# Side-chain changes in a nanobody against UPF0201 protein IPdc08_01048

The target is the archaeal UPF0201 protein IPdc08_01048.

Target sequence: MKISLKAVIYPTENSEKVSKAVKNIFPDLKLEVEKRKGYSVIKGKAKEIKALEKLYKMLRKEKILDTARNALMRTKQEDKVFFTINKQAAYVGRLNFSVESTLGAIEVEIEDGNIDVFIDWLAPETFEGKEI

Starting nanobody, numbered sequentially along the chain: QVQLVESGGGLVRPGGSLRLSCAASGSIASFLQMGWYRQAPGKQRELVARILYYGNTNYADSVKGRFTISRDNAKNAVYLQMNSLKPEDTAVYYCNAYRGSSGRTDYWGQGTQVTVSS

The predicted pose of the binder on its target:
């Protein structure tokens, strides 16, 4: 499996706050900051499922498995899925998959040889509010 | 199609231990979930323990700390180590395999009897 993360840090944003937003959801992901002309980019990569352990737990605690599943299924291509997480929500420790800000989102791509099993693992179908 | 065969059940005294085994006739490596369910006379079947594709586990509250589920994909097998057994654990134990929502196929074993009695 391959995990790739990207978040743009715009000039009007605090780089420490954007980094914290990412770490609140992906505490085990090694992050690198690349400076660009007029902005910065946070990047992260991992090959192990441990990097998604916090996300897995948060999806269940916040009871948003159906929303997450819909987001993953809409973007599934071959062996990949792609989703975005709202930076402001992530900064306060919440998950929100909508992008409502001109300041972009935390962009995540997952590649796995068993992508359908990955989707079912992260965001299973539910019945009467319970995992099935 | 996958067939599941449980073994390791039997009669044991309270405080004793048993290890249940579930042998699969085919590969279980790509299954979302493997699990153990149990059903006592007059009761509904209940989840005892499950192990997911990436190795995370869940247990019924009544067995936490006493039971351990594990899987061996090379042997196409799933195990339930049951320690500190109580009379309330008396039931038929069923192995279950679930491919996930995209496959929507559950496979069930025929069950093995576990009896905990003086």

All structures and outcomes here are computed rather than measured, so real binding may differ.

## Y53G

Q: The binder's Tyr53, in CDR2, hydrogen-bonds to target Asn114 and lies against both it and Val117. What happens when glycine replaces it?

A: The modelled interaction gets weaker, so the starting design remains the incumbent, the best so far. The variant has no reliable placement on the target. Glycine probably forfeits both the hydrogen bond and the packing.

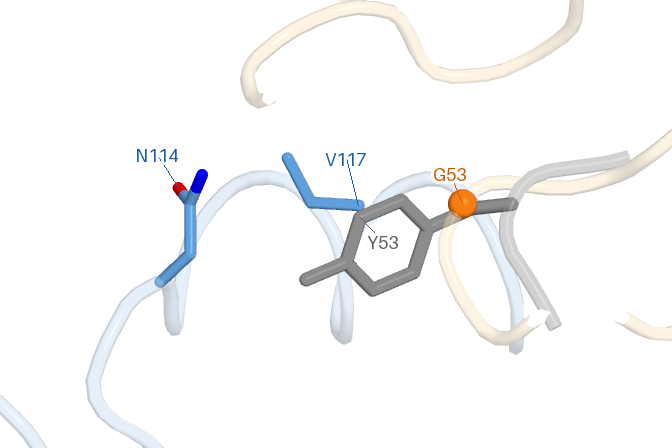
Y53G near Asn114 and Val117, with the old side chain gray, the new one orange and target residues blue. In every panel, a dashed line is a polar contact in that particular model; some don't hold up in repeat predictions, and the text doesn't count them.

## Y54W

Q: Neighbouring Tyr54 nestles among the target's Met1, Ile49, Phe118 and Trp121. How does tryptophan fare there?

A: It is predicted to be harmful and is dropped. The binding geometry becomes uncertain, perhaps because this hydrophobic patch cannot accommodate a double ring.

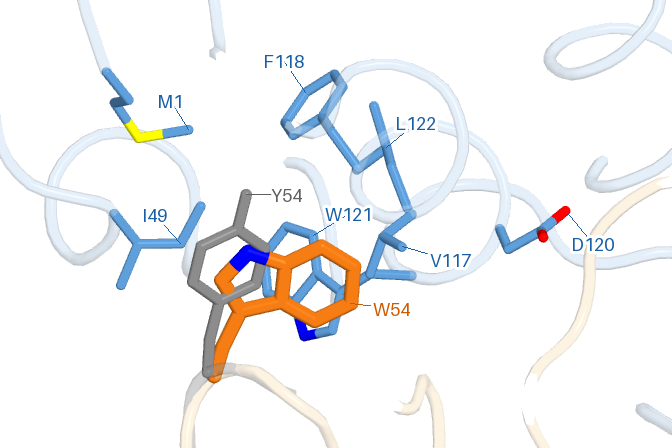
Y54W laid onto the earlier design's pose, near target Met1, Ile49, Phe118 and Trp121.

## Y53M

Q: Can methionine stand in for Tyr53 against target Asn114 and Val117?

A: The modelled interaction gets much weaker, and no dependable pose emerges. A flexible, greasy chain apparently cannot replace a flat ring with a hydroxyl.

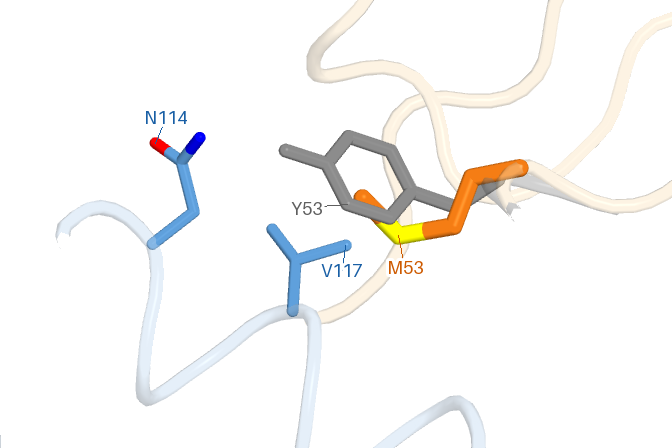
Y53M beside target Asn114 and Val117.

## Y53N and R104N

Q: Tyr53 bonds to target Asn114, while Arg104 in CDR3 forms a salt bridge with target Glu125. What if both become asparagine?

A: The pair is predicted to be harmful, leaving the docking unclear. A ring and a positive charge vanish together, so either loss could be responsible.

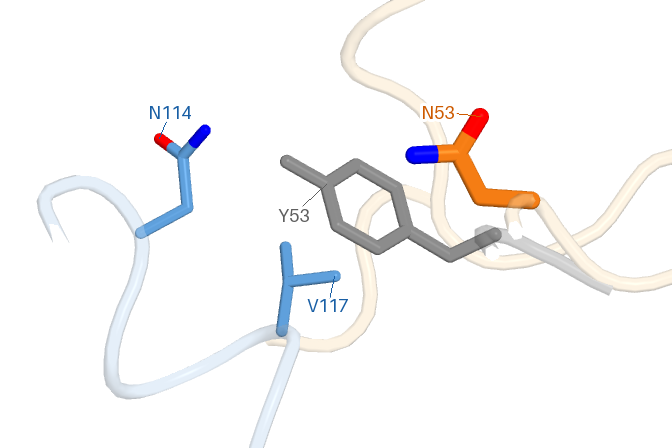
Y53N beside target Asn114 and Val117.

## Y53S

Q: Serine, like Tyr53, offers a hydroxyl. How does it do at the site beside target Asn114 and Val117?

A: The modelled interaction weakens, again without a trustworthy pose. Serine is probably too short to reach Asn114 or cover Val117.

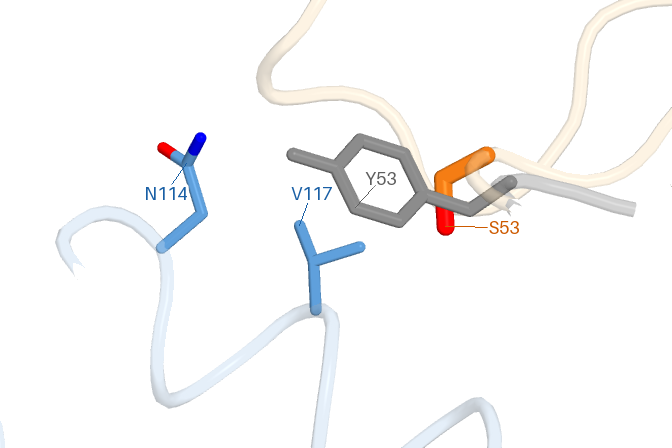
Y53S beside target Asn114 and Val117.

## Y98H

Q: Tyr98 in CDR3 only grazes target Ile132. What does histidine do here?

A: The change is predicted to be neutral, and the incumbent stays. Histidine makes the same marginal contact.

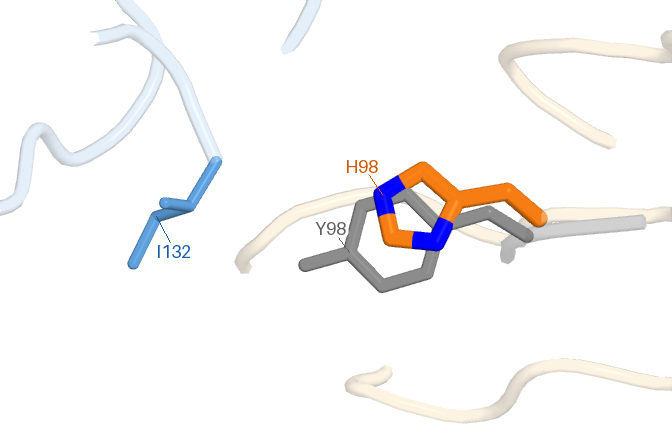
Y98H near target Ile132.

## L52Y and S101Y

Q: Leu52 in CDR2 brushes target Tyr56 and Trp121. Ser101 in CDR3 touches target Glu125 and bonds to Asp120 through its own backbone. What follows when both become tyrosine?

A: The modelled interaction gets stronger, and this variant becomes the incumbent. Tyr52 rests on Trp121 and hydrogen-bonds to target Glu131. Tyr101 keeps the backbone bond, spreads across Asp120, Pro124, Glu125 and Ile132, and adds a hydrogen bond to the Ile132 backbone. Binder Asn56 also gains packing against Trp121. Both rings plausibly help by covering surface and reaching polar partners, though this variant cannot divide the credit.

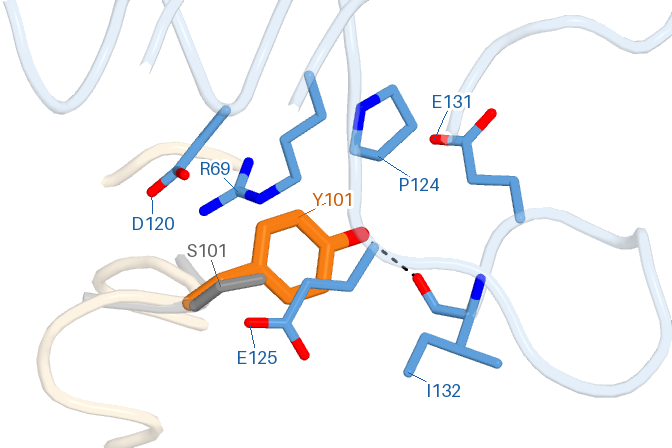
S101Y among target Asp120, Pro124, Glu125 and Ile132.

## N56Y and Y101D

Q: Binder Asn56, in CDR2, hydrogen-bonds to target Tyr56 and Trp121, while Tyr101 covers target Asp120, Pro124, Glu125 and Ile132. What about tyrosine at 56 with aspartate at 101?

A: Together they are predicted to be very harmful, and the complex has no convincing arrangement. Aspartate may be repelled by Asp120 and Glu125, and a ring may crowd position 56, but the effects cannot be separated.

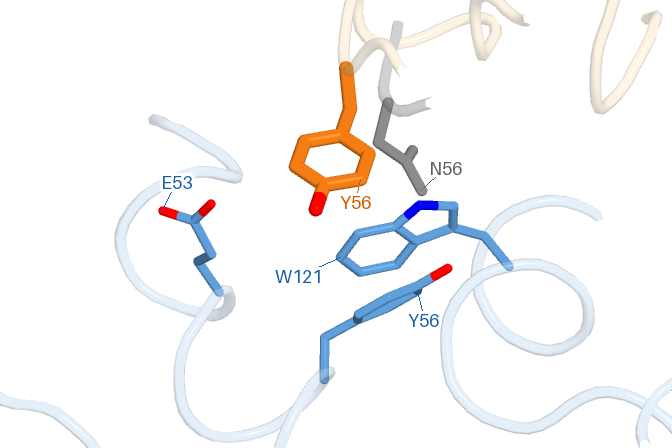
Binder change N56Y near target Glu53, Tyr56 and Trp121.

## Y98F

Q: In the incumbent, Tyr98 has no consistent contact with the target. Does removing its hydroxyl matter?

A: The modelled interaction gets much stronger, and Phe98 is carried forward. It makes no lasting target contact either, so the contacts do not explain the gain. An effect on the shape of CDR3 is one possibility.

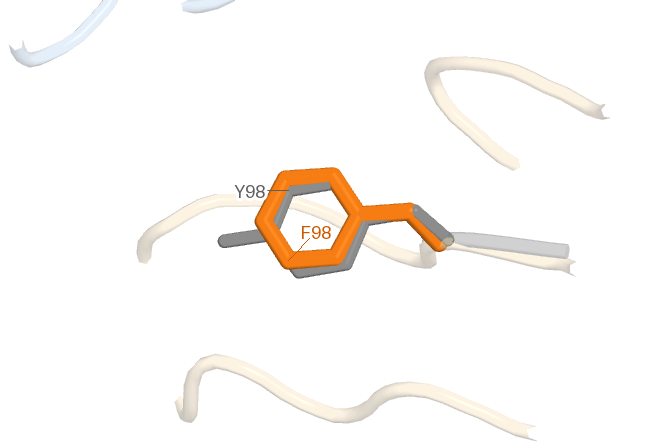
Y98F, with no target residue close enough to be drawn.

## G100R

Q: Gly100 in CDR3 lightly touches target Asp120. What is the effect of arginine?

A: It is predicted to be very harmful, with no credible pose. Despite the nearby negative charge, the loop may need glycine's small size or backbone flexibility.

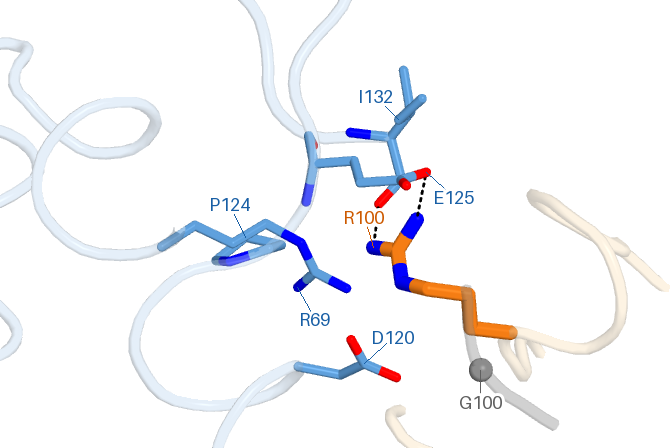
G100R near target Arg69, Asp120 and Glu125.

## Y53F and Y101F

Q: Tyr53 hydrogen-bonds to target Asn114, and Tyr101 to the backbone of target Ile132. What if both become phenylalanine?

A: The modelled interaction gets much weaker, and the binder's position becomes doubtful. Both rings remain, suggesting that at least one of the hydroxyls matters.

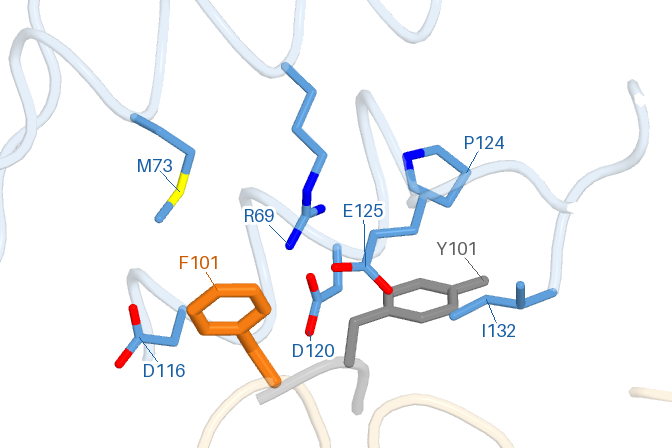
Y101F near target Asp120, Pro124, Glu125 and Ile132.

## Y101I and S102T

Q: Tyr101 stretches from target Asp120 to Ile132, while neighbouring Ser102 just skims Asp120. How do isoleucine and threonine compare?

A: This pair is predicted to be very harmful. Ile101 keeps the contacts with Asp120, Pro124 and Glu125 but loses Ile132, and Thr102 remains peripheral. Binder Tyr52 loses its bond to target Glu131, while Tyr54 gains one to target Asp112. Shorter reach at 101 is a likely cause, though threonine may contribute.

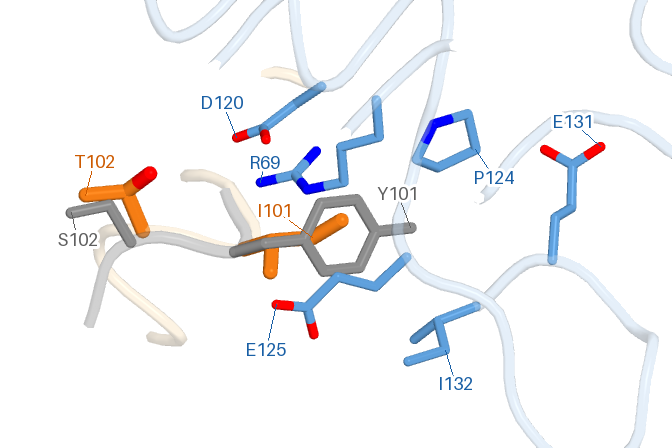
Y101I and S102T near target Asp120, Pro124, Glu125 and Ile132.

## Y52L

Q: Tyr52 lies on target Trp121 and bonds to Glu131. What does restoring leucine do?

A: The modelled interaction gets weaker, so Tyr52 stays. Leucine still meets Trp121 but cannot bond to Glu131, and binder Asn56 loses its bond to target Tyr56. A new salt bridge from binder Arg50 to Glu131 apparently fails to compensate. This supports a contribution from Tyr52 itself.

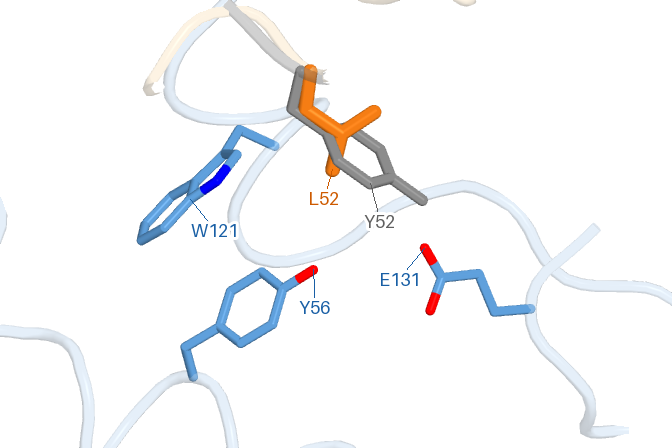
Y52L near target Tyr56, Trp121 and Glu131.

## S30T

Q: Ser30 in CDR1 sits at the fringe of target Asn114 and Val117. What does threonine's extra methyl group do?

A: The modelled interaction is essentially unchanged, and serine stays. Threonine's contacts are equally faint, probably too slight to matter.

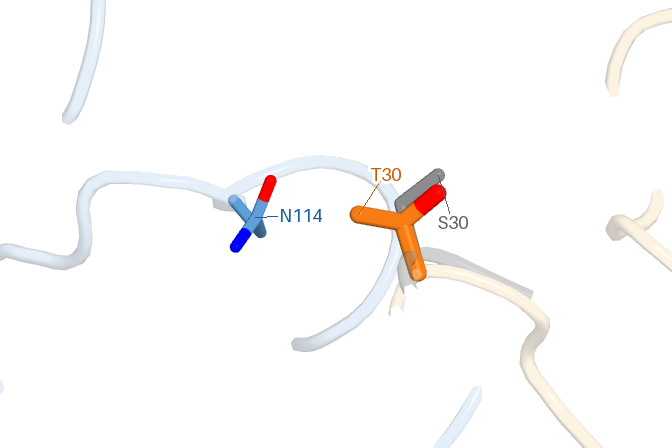
S30T near target Asn114.

## Q33R

Q: Gln33 in CDR1 makes no persistent target contact. How does arginine fare?

A: It is predicted to be helpful and joins the incumbent. Arg33 forms a salt bridge with target Glu131 and a hydrogen bond to the Ile132 backbone. Its length and positive charge seem well suited to this acidic end of the target chain.

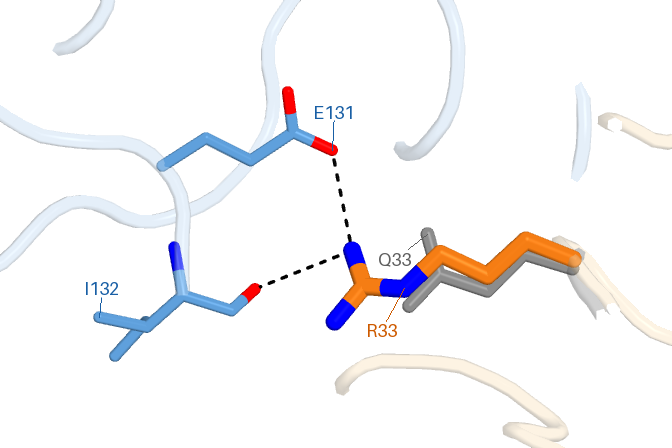
Q33R near target Glu131 and Ile132.

## Y101W

Q: Tyr101 covers target Asp120, Pro124, Glu125 and Ile132, and bonds to the Ile132 backbone. What happens with tryptophan?

A: The modelled interaction gets weaker. Trp101 touches the same residues and keeps the backbone bond to Asp120, but the bond to Ile132 disappears. Extra ring area seemingly cannot replace a well-placed hydroxyl.

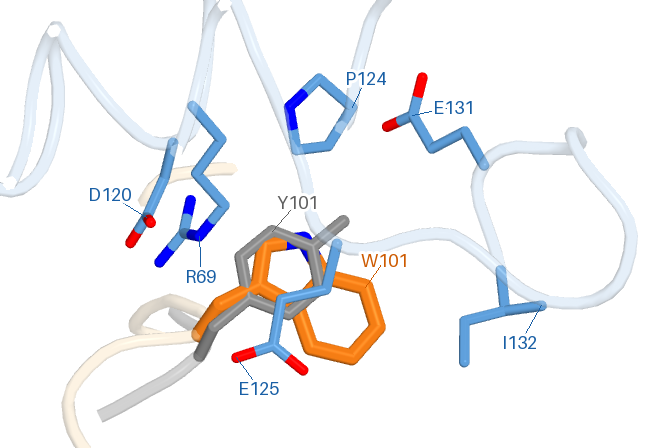
Y101W among target Asp120, Pro124, Glu125 and Ile132.

## L32F

Q: Leu32 in CDR1 presses against target Asp120 and Trp121. How does phenylalanine compare?

A: The change is predicted to be very harmful. Phe32 touches the same two residues, so the contacts offer no explanation. The rigid ring may fit against this helix less well than leucine does.

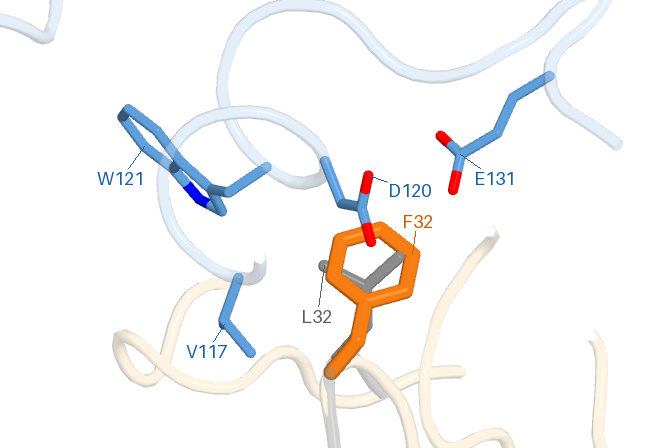
L32F near target Val117, Asp120 and Trp121.

## L32W and R33Y

Q: Leu32 meets target Asp120 and Trp121, while Arg33 engages target Glu131 and Ile132. What if they become tryptophan and tyrosine?

A: The modelled interaction gets much weaker, and no reliable pose remains. Bulk at 32 and the loss of charge at 33 are both plausible causes.

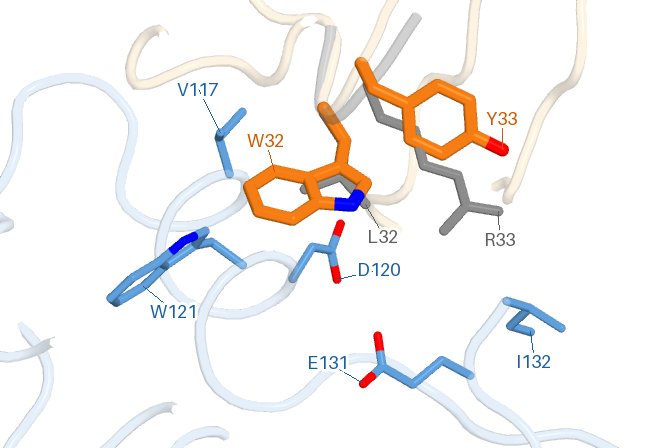
L32W and R33Y near target Asp120, Trp121, Glu131 and Ile132.

## What this target wants from a binder

The best design carries Q33R, L52Y, Y98F and S101Y. Its interface is modelled with confidence, and its predicted interaction is much stronger than that of the starting nanobody.

Final sequence: QVQLVESGGGLVRPGGSLRLSCAASGSIASFLRMGWYRQAPGKQRELVARIYYYGNTNYADSVKGRFTISRDNAKNAVYLQMNSLKPEDTAVYYCNAFRGYSGRTDYWGQGTQVTVSS

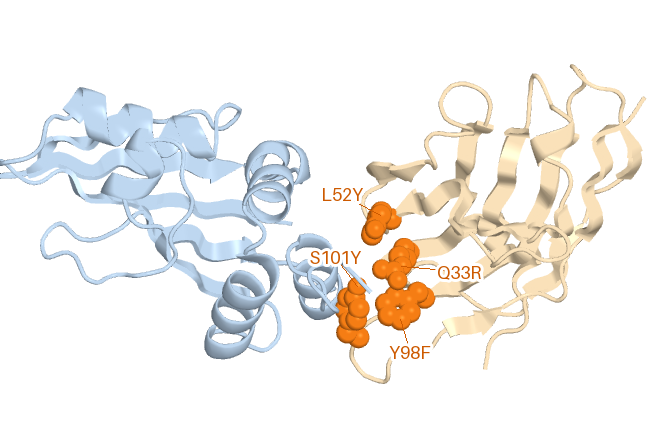
The final complex, with the target pale blue, the binder pale orange and the changed side chains as orange spheres.

The predictions favor a close fit around the target helix bearing Asp120 and Trp121. Binder Leu32 supplies compact hydrophobic packing, Tyr54 occupies the nonpolar patch by target Ile49 and Phe118, and Asn56 hydrogen-bonds to target Tyr56 and Trp121.

They also favor tyrosine where a ring can pack while its hydroxyl finds a partner: binder position 52 with target Glu131, 53 with Asn114, and 101 with the Ile132 backbone. Positive charge suits the target's acidic tail, where binder Arg33 pairs with Glu131 and Arg104 with Glu125, although Arg104 is never changed alone. Phenylalanine is preferred at binder position 98, for reasons the contacts do not reveal.

The predictions argue against larger rings at binder positions 32, 54 and 101, small or flexible replacements for Tyr53, leucine at 52, and arginine in place of Gly100.